The target was a UmuDC operon-like protein from Gammaproteobacteria.

Target sequence: MLIVDRSVAAQHGDIVVAALSNEFTVKELCLTPCIKLIPHNPKYPLITISSADELEIFGVVTSVVRKIGRS

Starting nanobody, numbered sequentially along the chain: QVQLVESGGGSVQAGGSLRLSCAASGNTSSLRQMGWFRQGPGKEREGVASIRIRSGKTYYTDSVKGRFTISQDNAKNTIYLQMNSLKPEDTAMYFCAGNPVVTGEFSVPGQYAYWGRGTQVTVSS

Computed backbone of the complex, before any changes:
């Protein structure tokens, strides 16, 4: 379960909730030298944001809540 | 870094018009969203209008729809706010804001990275 702050500006290195091509994703945001989304799993490619694509940021992930125990 | 400078504010009678400008300088190629916010005395800063720089898509708060128009001139790195049919309740300090990414909700001030110093608009009855 992710806790998302929708009241702050996303910064380089933040984990963000974003939409790209109408599909939601949770990725690390890279702003420099260009806009990229970096996957947690290094087997997946990073996503470079081109000028034609609209990346929308909905919030910054501030916490991950996990059930303690066997789940 | 991006610097934003507003101009065009002033005093006008109700029913009148003003055009605000916001010129961007610095790393302007990084800007993806710009917009206008306003703050009246003792009130919180509220979103007025925004524009997505790459697509040109515009968004407005309900109280200004049909009266205000946001536009851009990318050759000049400038956005405008044409304000028509002004009302006394439009009296506020108007701020230009900018961001290197588009936000899903245009009207949240905390989500914008860059801010101008503001220009005063005063509408008298």
């Amino acid at each position: 379960m992710l806790i998302v702050d929708r009241s702050v500006a996303a910064q380089h290195g933040d984990i963000v909730v974003a939409a790209l091509s109408n599909e939601f994703t949770v990725k690390e945001l890279c702003l420099t030298p260009c806009i990229k989304l970096i996957p947690h799993n290094p087997k997946y490619p990073l996503i470079t944001i081109s000028s034609a694509d609209e990346l929308e940021i909905f919030g910054v992930v501030t916490s991950v809540v996990r059930k303690i125990g066997r789940s | 870094q991006v610097q934003l400078v507003e101009s065009g504010g002033g005093s006008v009678q109700a029913g009148g018009s003003l055009r605000l400008s916001c010129a961007a300088s610095g790393n302007t190629s990084s800007l993806r969203q710009m917009g206008w916010f306003r703050q009246g005395p003792g009130k919180e800063r509220e979103g007025v209008a925004s524009i997505r720089i790459r697509s040109g898509k515009t968004y407005y708060t309900d109280s200004v729809k049909g009266r205000f128009t946001i536009s851009q001139d990318n050759a000049k790195n400038t956005i405008y706010l044409q304000m028509n049919s002004l009302k006394p309740e439009d009296t506020a300090m108007y701020f230009c804001a900018g961001n290197p990414v588009v936000t899903g909700e245009f009207s949240v001030p905390g989500q914008y990275a860059y801010w101008g110093r503001g220009t005063q608009v005063t509408v008298s009855s």

Every structure and every change in binding described here was predicted by computer, not measured.

Trial 1 put E105W and Q111D into the nanobody's CDR3, and the variant came out far behind the starting design in the prediction. Both original residues had engaged the target's R6: E105 through a salt bridge, Q111 by packing against it and hydrogen bonding to its backbone. Tryptophan cannot form a salt bridge, and aspartate is shorter than glutamine, so that attachment may have weakened. The variant had no reliable pose in which to check, and the start remained the incumbent.

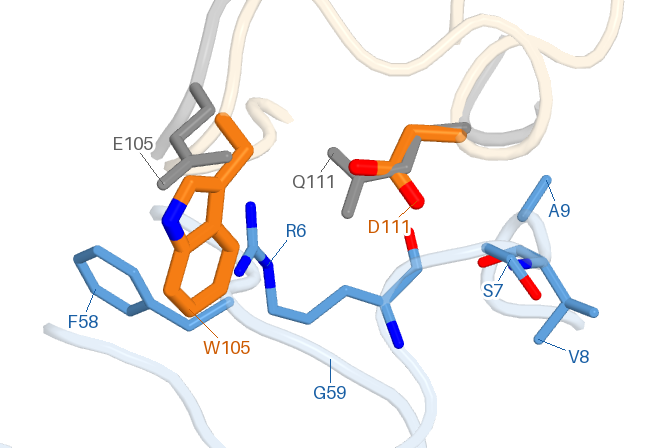
The binder's Q111D and E105W near the target's R6, S7, V8 and A9, with old side chains in gray, new ones in orange and target residues in blue. Throughout, dashed lines are the polar contacts of just the one model drawn; the text counts only contacts that most of the models share.

Trial 2 moved to CDR2 with R52N and R54H, and predicted binding was weaker. The binder's R52 had lain against the target's E56 and formed a salt bridge with it, while its R54 only grazed the target's S51 and E54. The calculation could not place the variant with confidence. Removing two positive charges beside acidic target residues was a plausible cause.

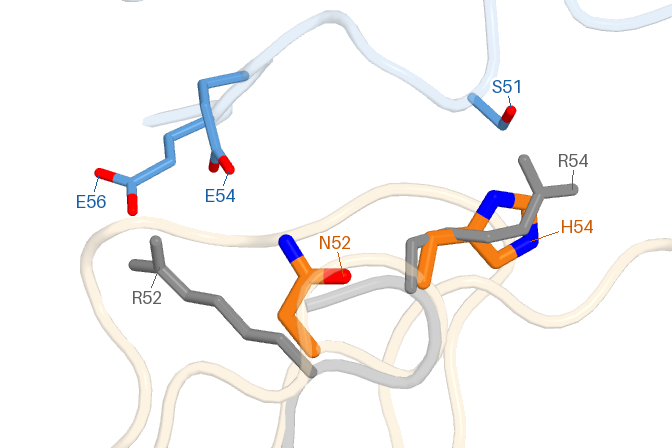
The binder's R52N and R54H beside the target's S51, E54 and E56.

Trial 3 paired R32A in CDR1 with S55D in CDR2, a combination strongly disfavored by the calculation. The binder's R32 had rested on the target's I35, and its S55 had hydrogen bonded to the target's E54. No dependable pose emerged. Alanine lacks arginine's long stem for packing, and aspartate would face a like charge, so either substitution could have hurt.

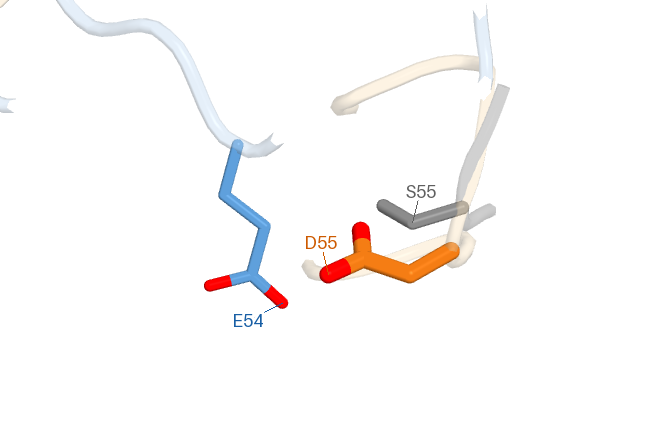
The binder's S55D next to the target's E54.

With Q111N and A113D, both in CDR3, trial 4 was far inferior by the score. The binder's Q111 had packed on the target's R6 and bonded to its backbone, and A113 had just brushed the target's A9. The variant's position was uncertain, but asparagine may have been too short to do the glutamine's job, or aspartate unwelcome beside a nonpolar residue.

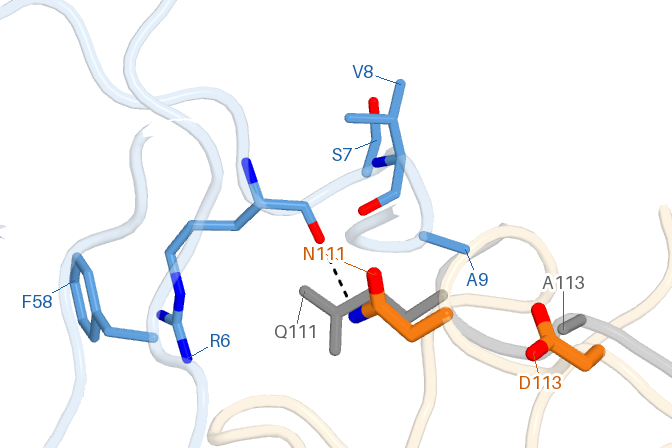
The binder's Q111N and A113D with the target's R6, S7, V8, A9 and F58.

In trial 5, R54G in CDR2 and G110A in CDR3 reduced predicted binding. The binder's R54 had made little contact, whereas G110 had shared a backbone hydrogen bond with the target's A9. Glycine permits close approaches and backbone angles that other residues tolerate poorly, so even a methyl group might have disturbed this spot. Without a trustworthy pose, that remained a guess.

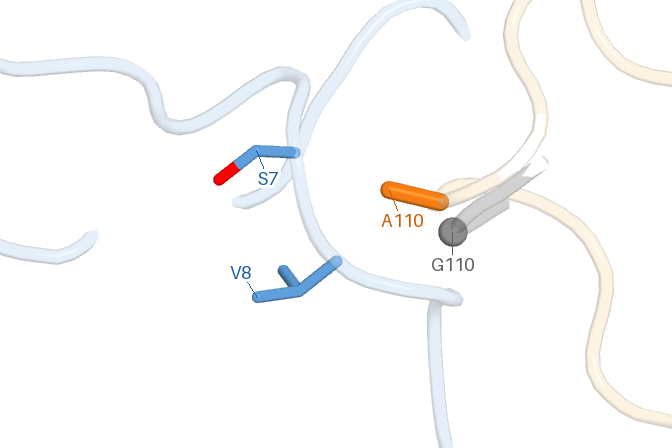
The binder's G110A near the target's S7 and V8.

Trial 6 combined S55D in CDR2 with E105G in CDR3, and predicted binding was much weaker. The binder's S55 had bonded to the target's E54, and its E105 had paired with the target's R6. Again there was no settled pose. Aspartate at 55 had now appeared in two large losses, consistent with charge repulsion, though it had a companion substitution each time.

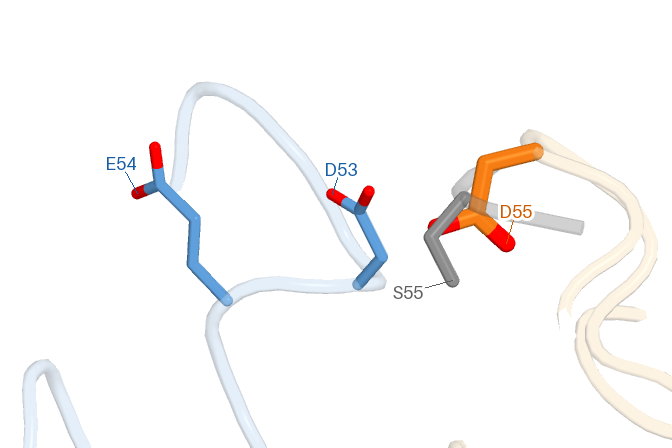
The binder's S55D beside the target's D53 and E54.

Trial 7 introduced R54S in CDR2 and G104I in CDR3, and it came out ahead in the prediction. The binder's G104 had offered only a backbone hydrogen bond to the target's I57. Isoleucine kept that bond and added packing against the target's F24, E56, I57 and F58. The new S54 lightly touched the target's A52 and D53, and the binder's R32 gained packing on A52. Covering an aromatic patch with a branched hydrophobic side chain seemed the likelier source of the gain, although neither substitution was tested alone. Both were carried into the new incumbent.

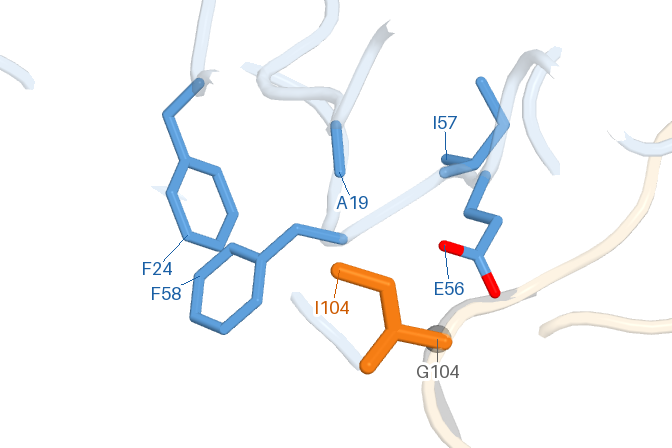
The binder's G104I among the target's A19, F24, E56, I57 and F58.

The CDR3 substitutions of trial 8, G110S and A113V, were disfavored by the calculation. Serine preserved the backbone bond that glycine had made to the target's A9, and it also packed on the target's S7 and bonded to that residue's backbone. Valine, like alanine before it, scarcely met A9. The contacts did not explain the loss, since the variant had gained interactions.

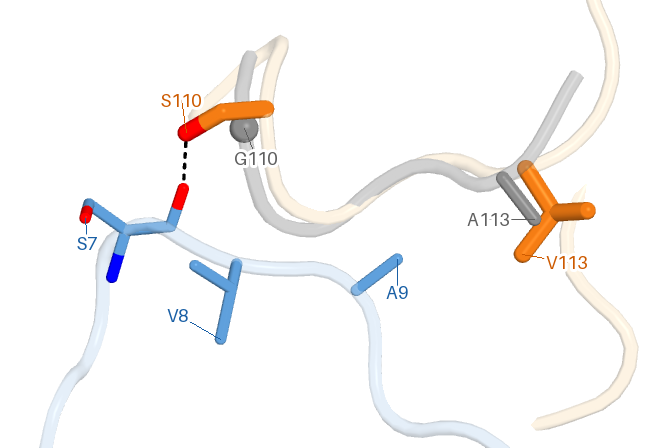
The binder's G110S and A113V alongside the target's S7, V8 and A9.

Trial 9 enlarged two CDR3 residues with V102F and F106W, and predicted binding improved. Phenylalanine at 102 retained the valine's backbone hydrogen bond to the target's I57 and added packing on the target's E54, L55 and E56. An aromatic ring can lie on the carbon-rich stems of glutamates as well as against leucine. Position 106 had no persistent target contact before or after. The binder's R52 and S55 lost their contacts with the target's D53, but the broader packing apparently outweighed this. The incumbent took both substitutions.

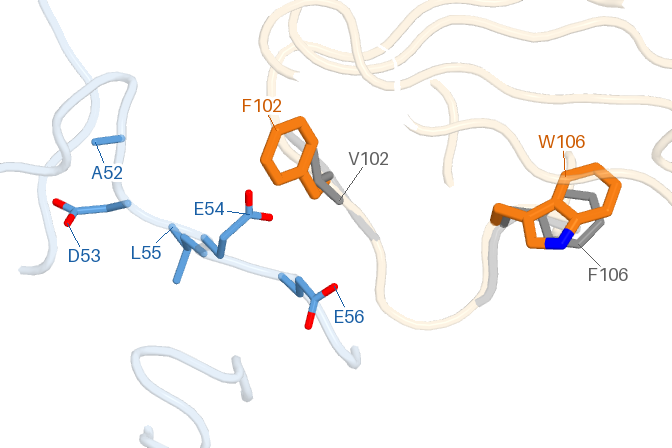
The binder's V102F and F106W with the target's A52, D53, E54, L55 and E56.

For trial 10, R32Y in CDR1 and V101G in CDR3 left the design far behind in the prediction. The binder's R32 and V101 had packed on the target's I35 and I57, respectively. Glycine removed a hydrophobic side chain and probably loosened the loop next to its backbone bonds. The variant could not be docked convincingly, and the tyrosine's share of the loss was unknown.

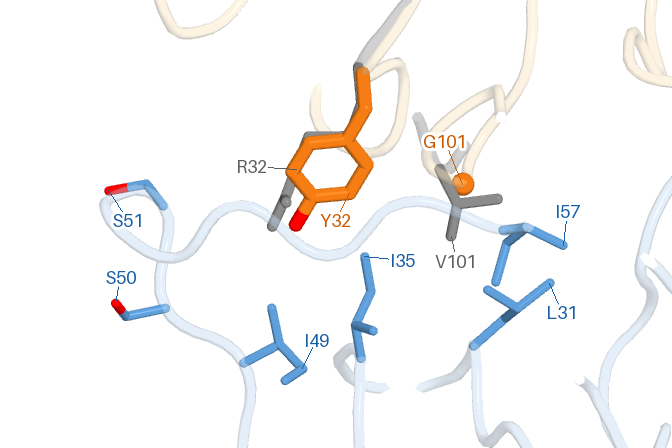
The binder's R32Y and V101G, laid onto the earlier design's pose, near the target's L31, I35, S51 and I57.

Trial 11 tried R32Y with S54G in CDR2, and predicted binding was sharply reduced. Tyrosine still packed on the target's I35, as arginine had, and also lay against A52. Glycine gave up the serine's faint contact with the target's S51. These small differences did not account for so large a drop. The binder's arginine may have supplied a useful charge near the acidic target loop, or glycine may have made CDR2 too flexible.

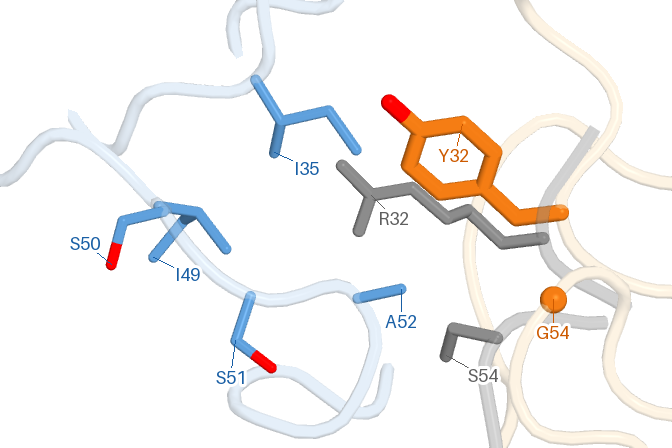
The binder's R32Y and S54G near the target's I35, I49, S50, S51 and A52.

Trial 12 placed F102K and G110T in CDR3 and was heavily disfavored by the calculation. The binder's F102 had covered the target's E54, L55 and E56 while bonding to the backbone of I57, and G110 had bonded to the backbone of the target's A9. No credible pose was found. Lysine might seem a match for the glutamates, but it lacks the ring's flat surface, and threonine may have crowded the glycine's site.

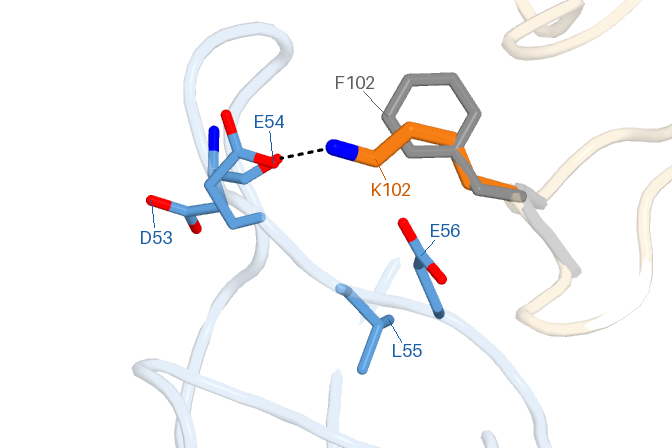
The binder's F102K against the target's D53, E54, L55 and E56.

In trial 13, S54I in CDR2 accompanied the CDR3 reversion F102V, and the result was inferior by the score. Isoleucine packed on the target's A52, where serine had only skimmed S51. Valine kept the backbone bond to the target's I57 but lost the packing on E54, L55 and E56, while the binder's R52 and S55 recovered their contacts with the target's D53. This mirrored trial 9 and, with W106 still present, supported the inference that the ring at 102 was worth more than those D53 contacts.

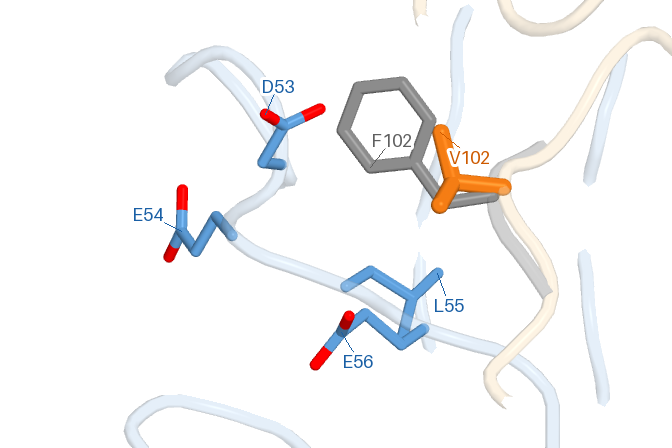
The binder's F102V beside the target's D53, E54, L55 and E56.

Trial 14 joined R52N in CDR2 to P100F in CDR3, and the variant fell well behind in the prediction. In the incumbent, R52 formed salt bridges with the target's E54 and E56 and packed on the latter, while P100 lay at the fringe of the target's L31 and I35. The variant's placement was unreliable. Asparagine could not replace those salt bridges, and exchanging a rigid proline for a bulky ring may have reshaped CDR3.

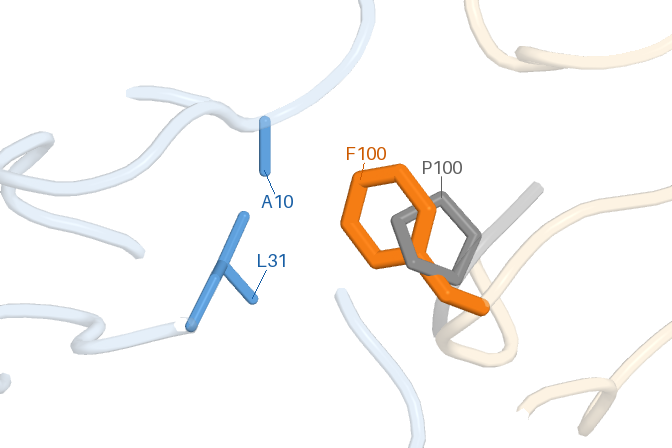
The binder's P100F near the target's A10 and L31.

Trial 15 made S55L in CDR2 and E105D in CDR3, and predicted binding was stronger. By this stage neither original residue held a lasting contact with the target, and D105 made none either. The new leucine packed on the target's E54. The binder's K57 also gained a salt bridge to that glutamate, and its R32 gained a hydrogen bond to the backbone of the target's D53. Leucine may have helped seat this loop so that nearby polar groups could pair, though an indirect effect of D105 was possible. Both substitutions entered the incumbent.

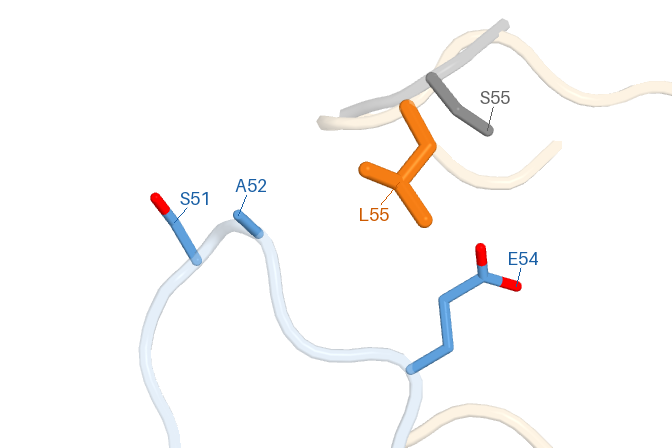
The binder's S55L with the target's S51, A52 and E54.

With L55K in CDR2 and N99G in CDR3, trial 16 came out behind in the prediction. Lysine traded the leucine's packing on the target's E54 for a hydrogen bond to the backbone of S51, and glycine lost a marginal contact with the target's A9. The binder's K57 salt bridge, its R32 hydrogen bond and its Q111 packing on the target's V8 all disappeared. The first two had arrived with leucine, which suggested that packing at 55 served better than another positive charge.

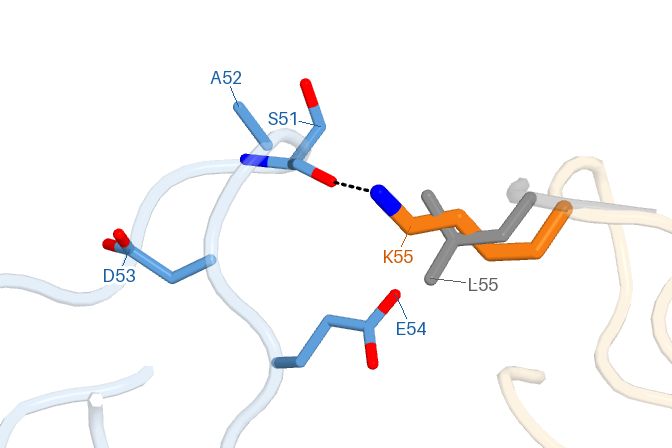
The binder's L55K near the target's S51, A52, D53 and E54.

Trial 17 tested K57V in CDR2 with T103N in CDR3, and predicted binding dropped substantially. The binder's K57 had both packed and formed a salt bridge with the target's E54, whereas valine made no stable contact. Position 103 stayed peripheral, with threonine grazing the target's E56 and I57 and asparagine only I57. The binder's R52 and L55 also lost hold of E54, and R32 lost its bond to the target's D53. These contacts appeared to depend on one another, probably with the lysine as a key member.

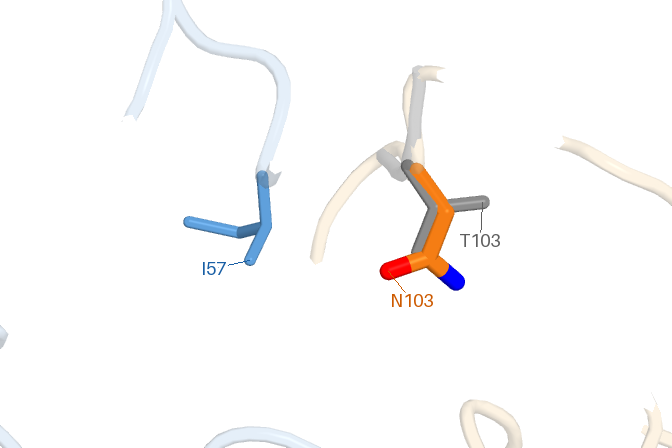
The binder's T103N next to the target's I57.

The best design overall was that of trial 15, carrying R54S, S55L, V102F, G104I, E105D and F106W. Its interface was modelled with confidence, and its predicted binding was much stronger than that of the start.

Final sequence: QVQLVESGGGSVQAGGSLRLSCAASGNTSSLRQMGWFRQGPGKEREGVASIRISLGKTYYTDSVKGRFTISQDNAKNTIYLQMNSLKPEDTAMYFCAGNPVFTIDWSVPGQYAYWGRGTQVTVSS

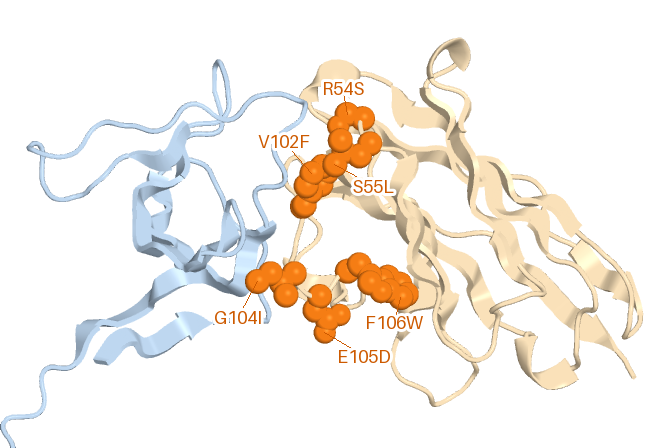
The whole final complex, with the target in pale blue, the binder in pale orange and side chains that differ from the start as orange spheres.

Against this target, the predictions favored a CDR3 that made backbone hydrogen bonds to the target's I57 from binder positions 102 and 104, with hydrophobic side chains around them. Valine at 101 packed on I57, an aromatic ring at 102 covered the target's E54 to E56, and isoleucine at 104 reached its F24 and F58. Further along, glycine at 110 bonded to the target's A9, and glutamine at 111 held its R6, V8 and the backbone of F58.

At the target's acidic D53, E54 and E56, the predictions favored long, positive side chains at binder positions 32, 52 and 57, with leucine packing at 55. Arginine at 32 also rested on the target's I35. Variants fared worse when they replaced those basic residues, put either charge at 55, gave up the ring at 102, added a side chain at 110 or shortened the glutamine at 111. Every substitution came in a pair, so these preferences were inferences, best supported where the same contacts came and went across several trials.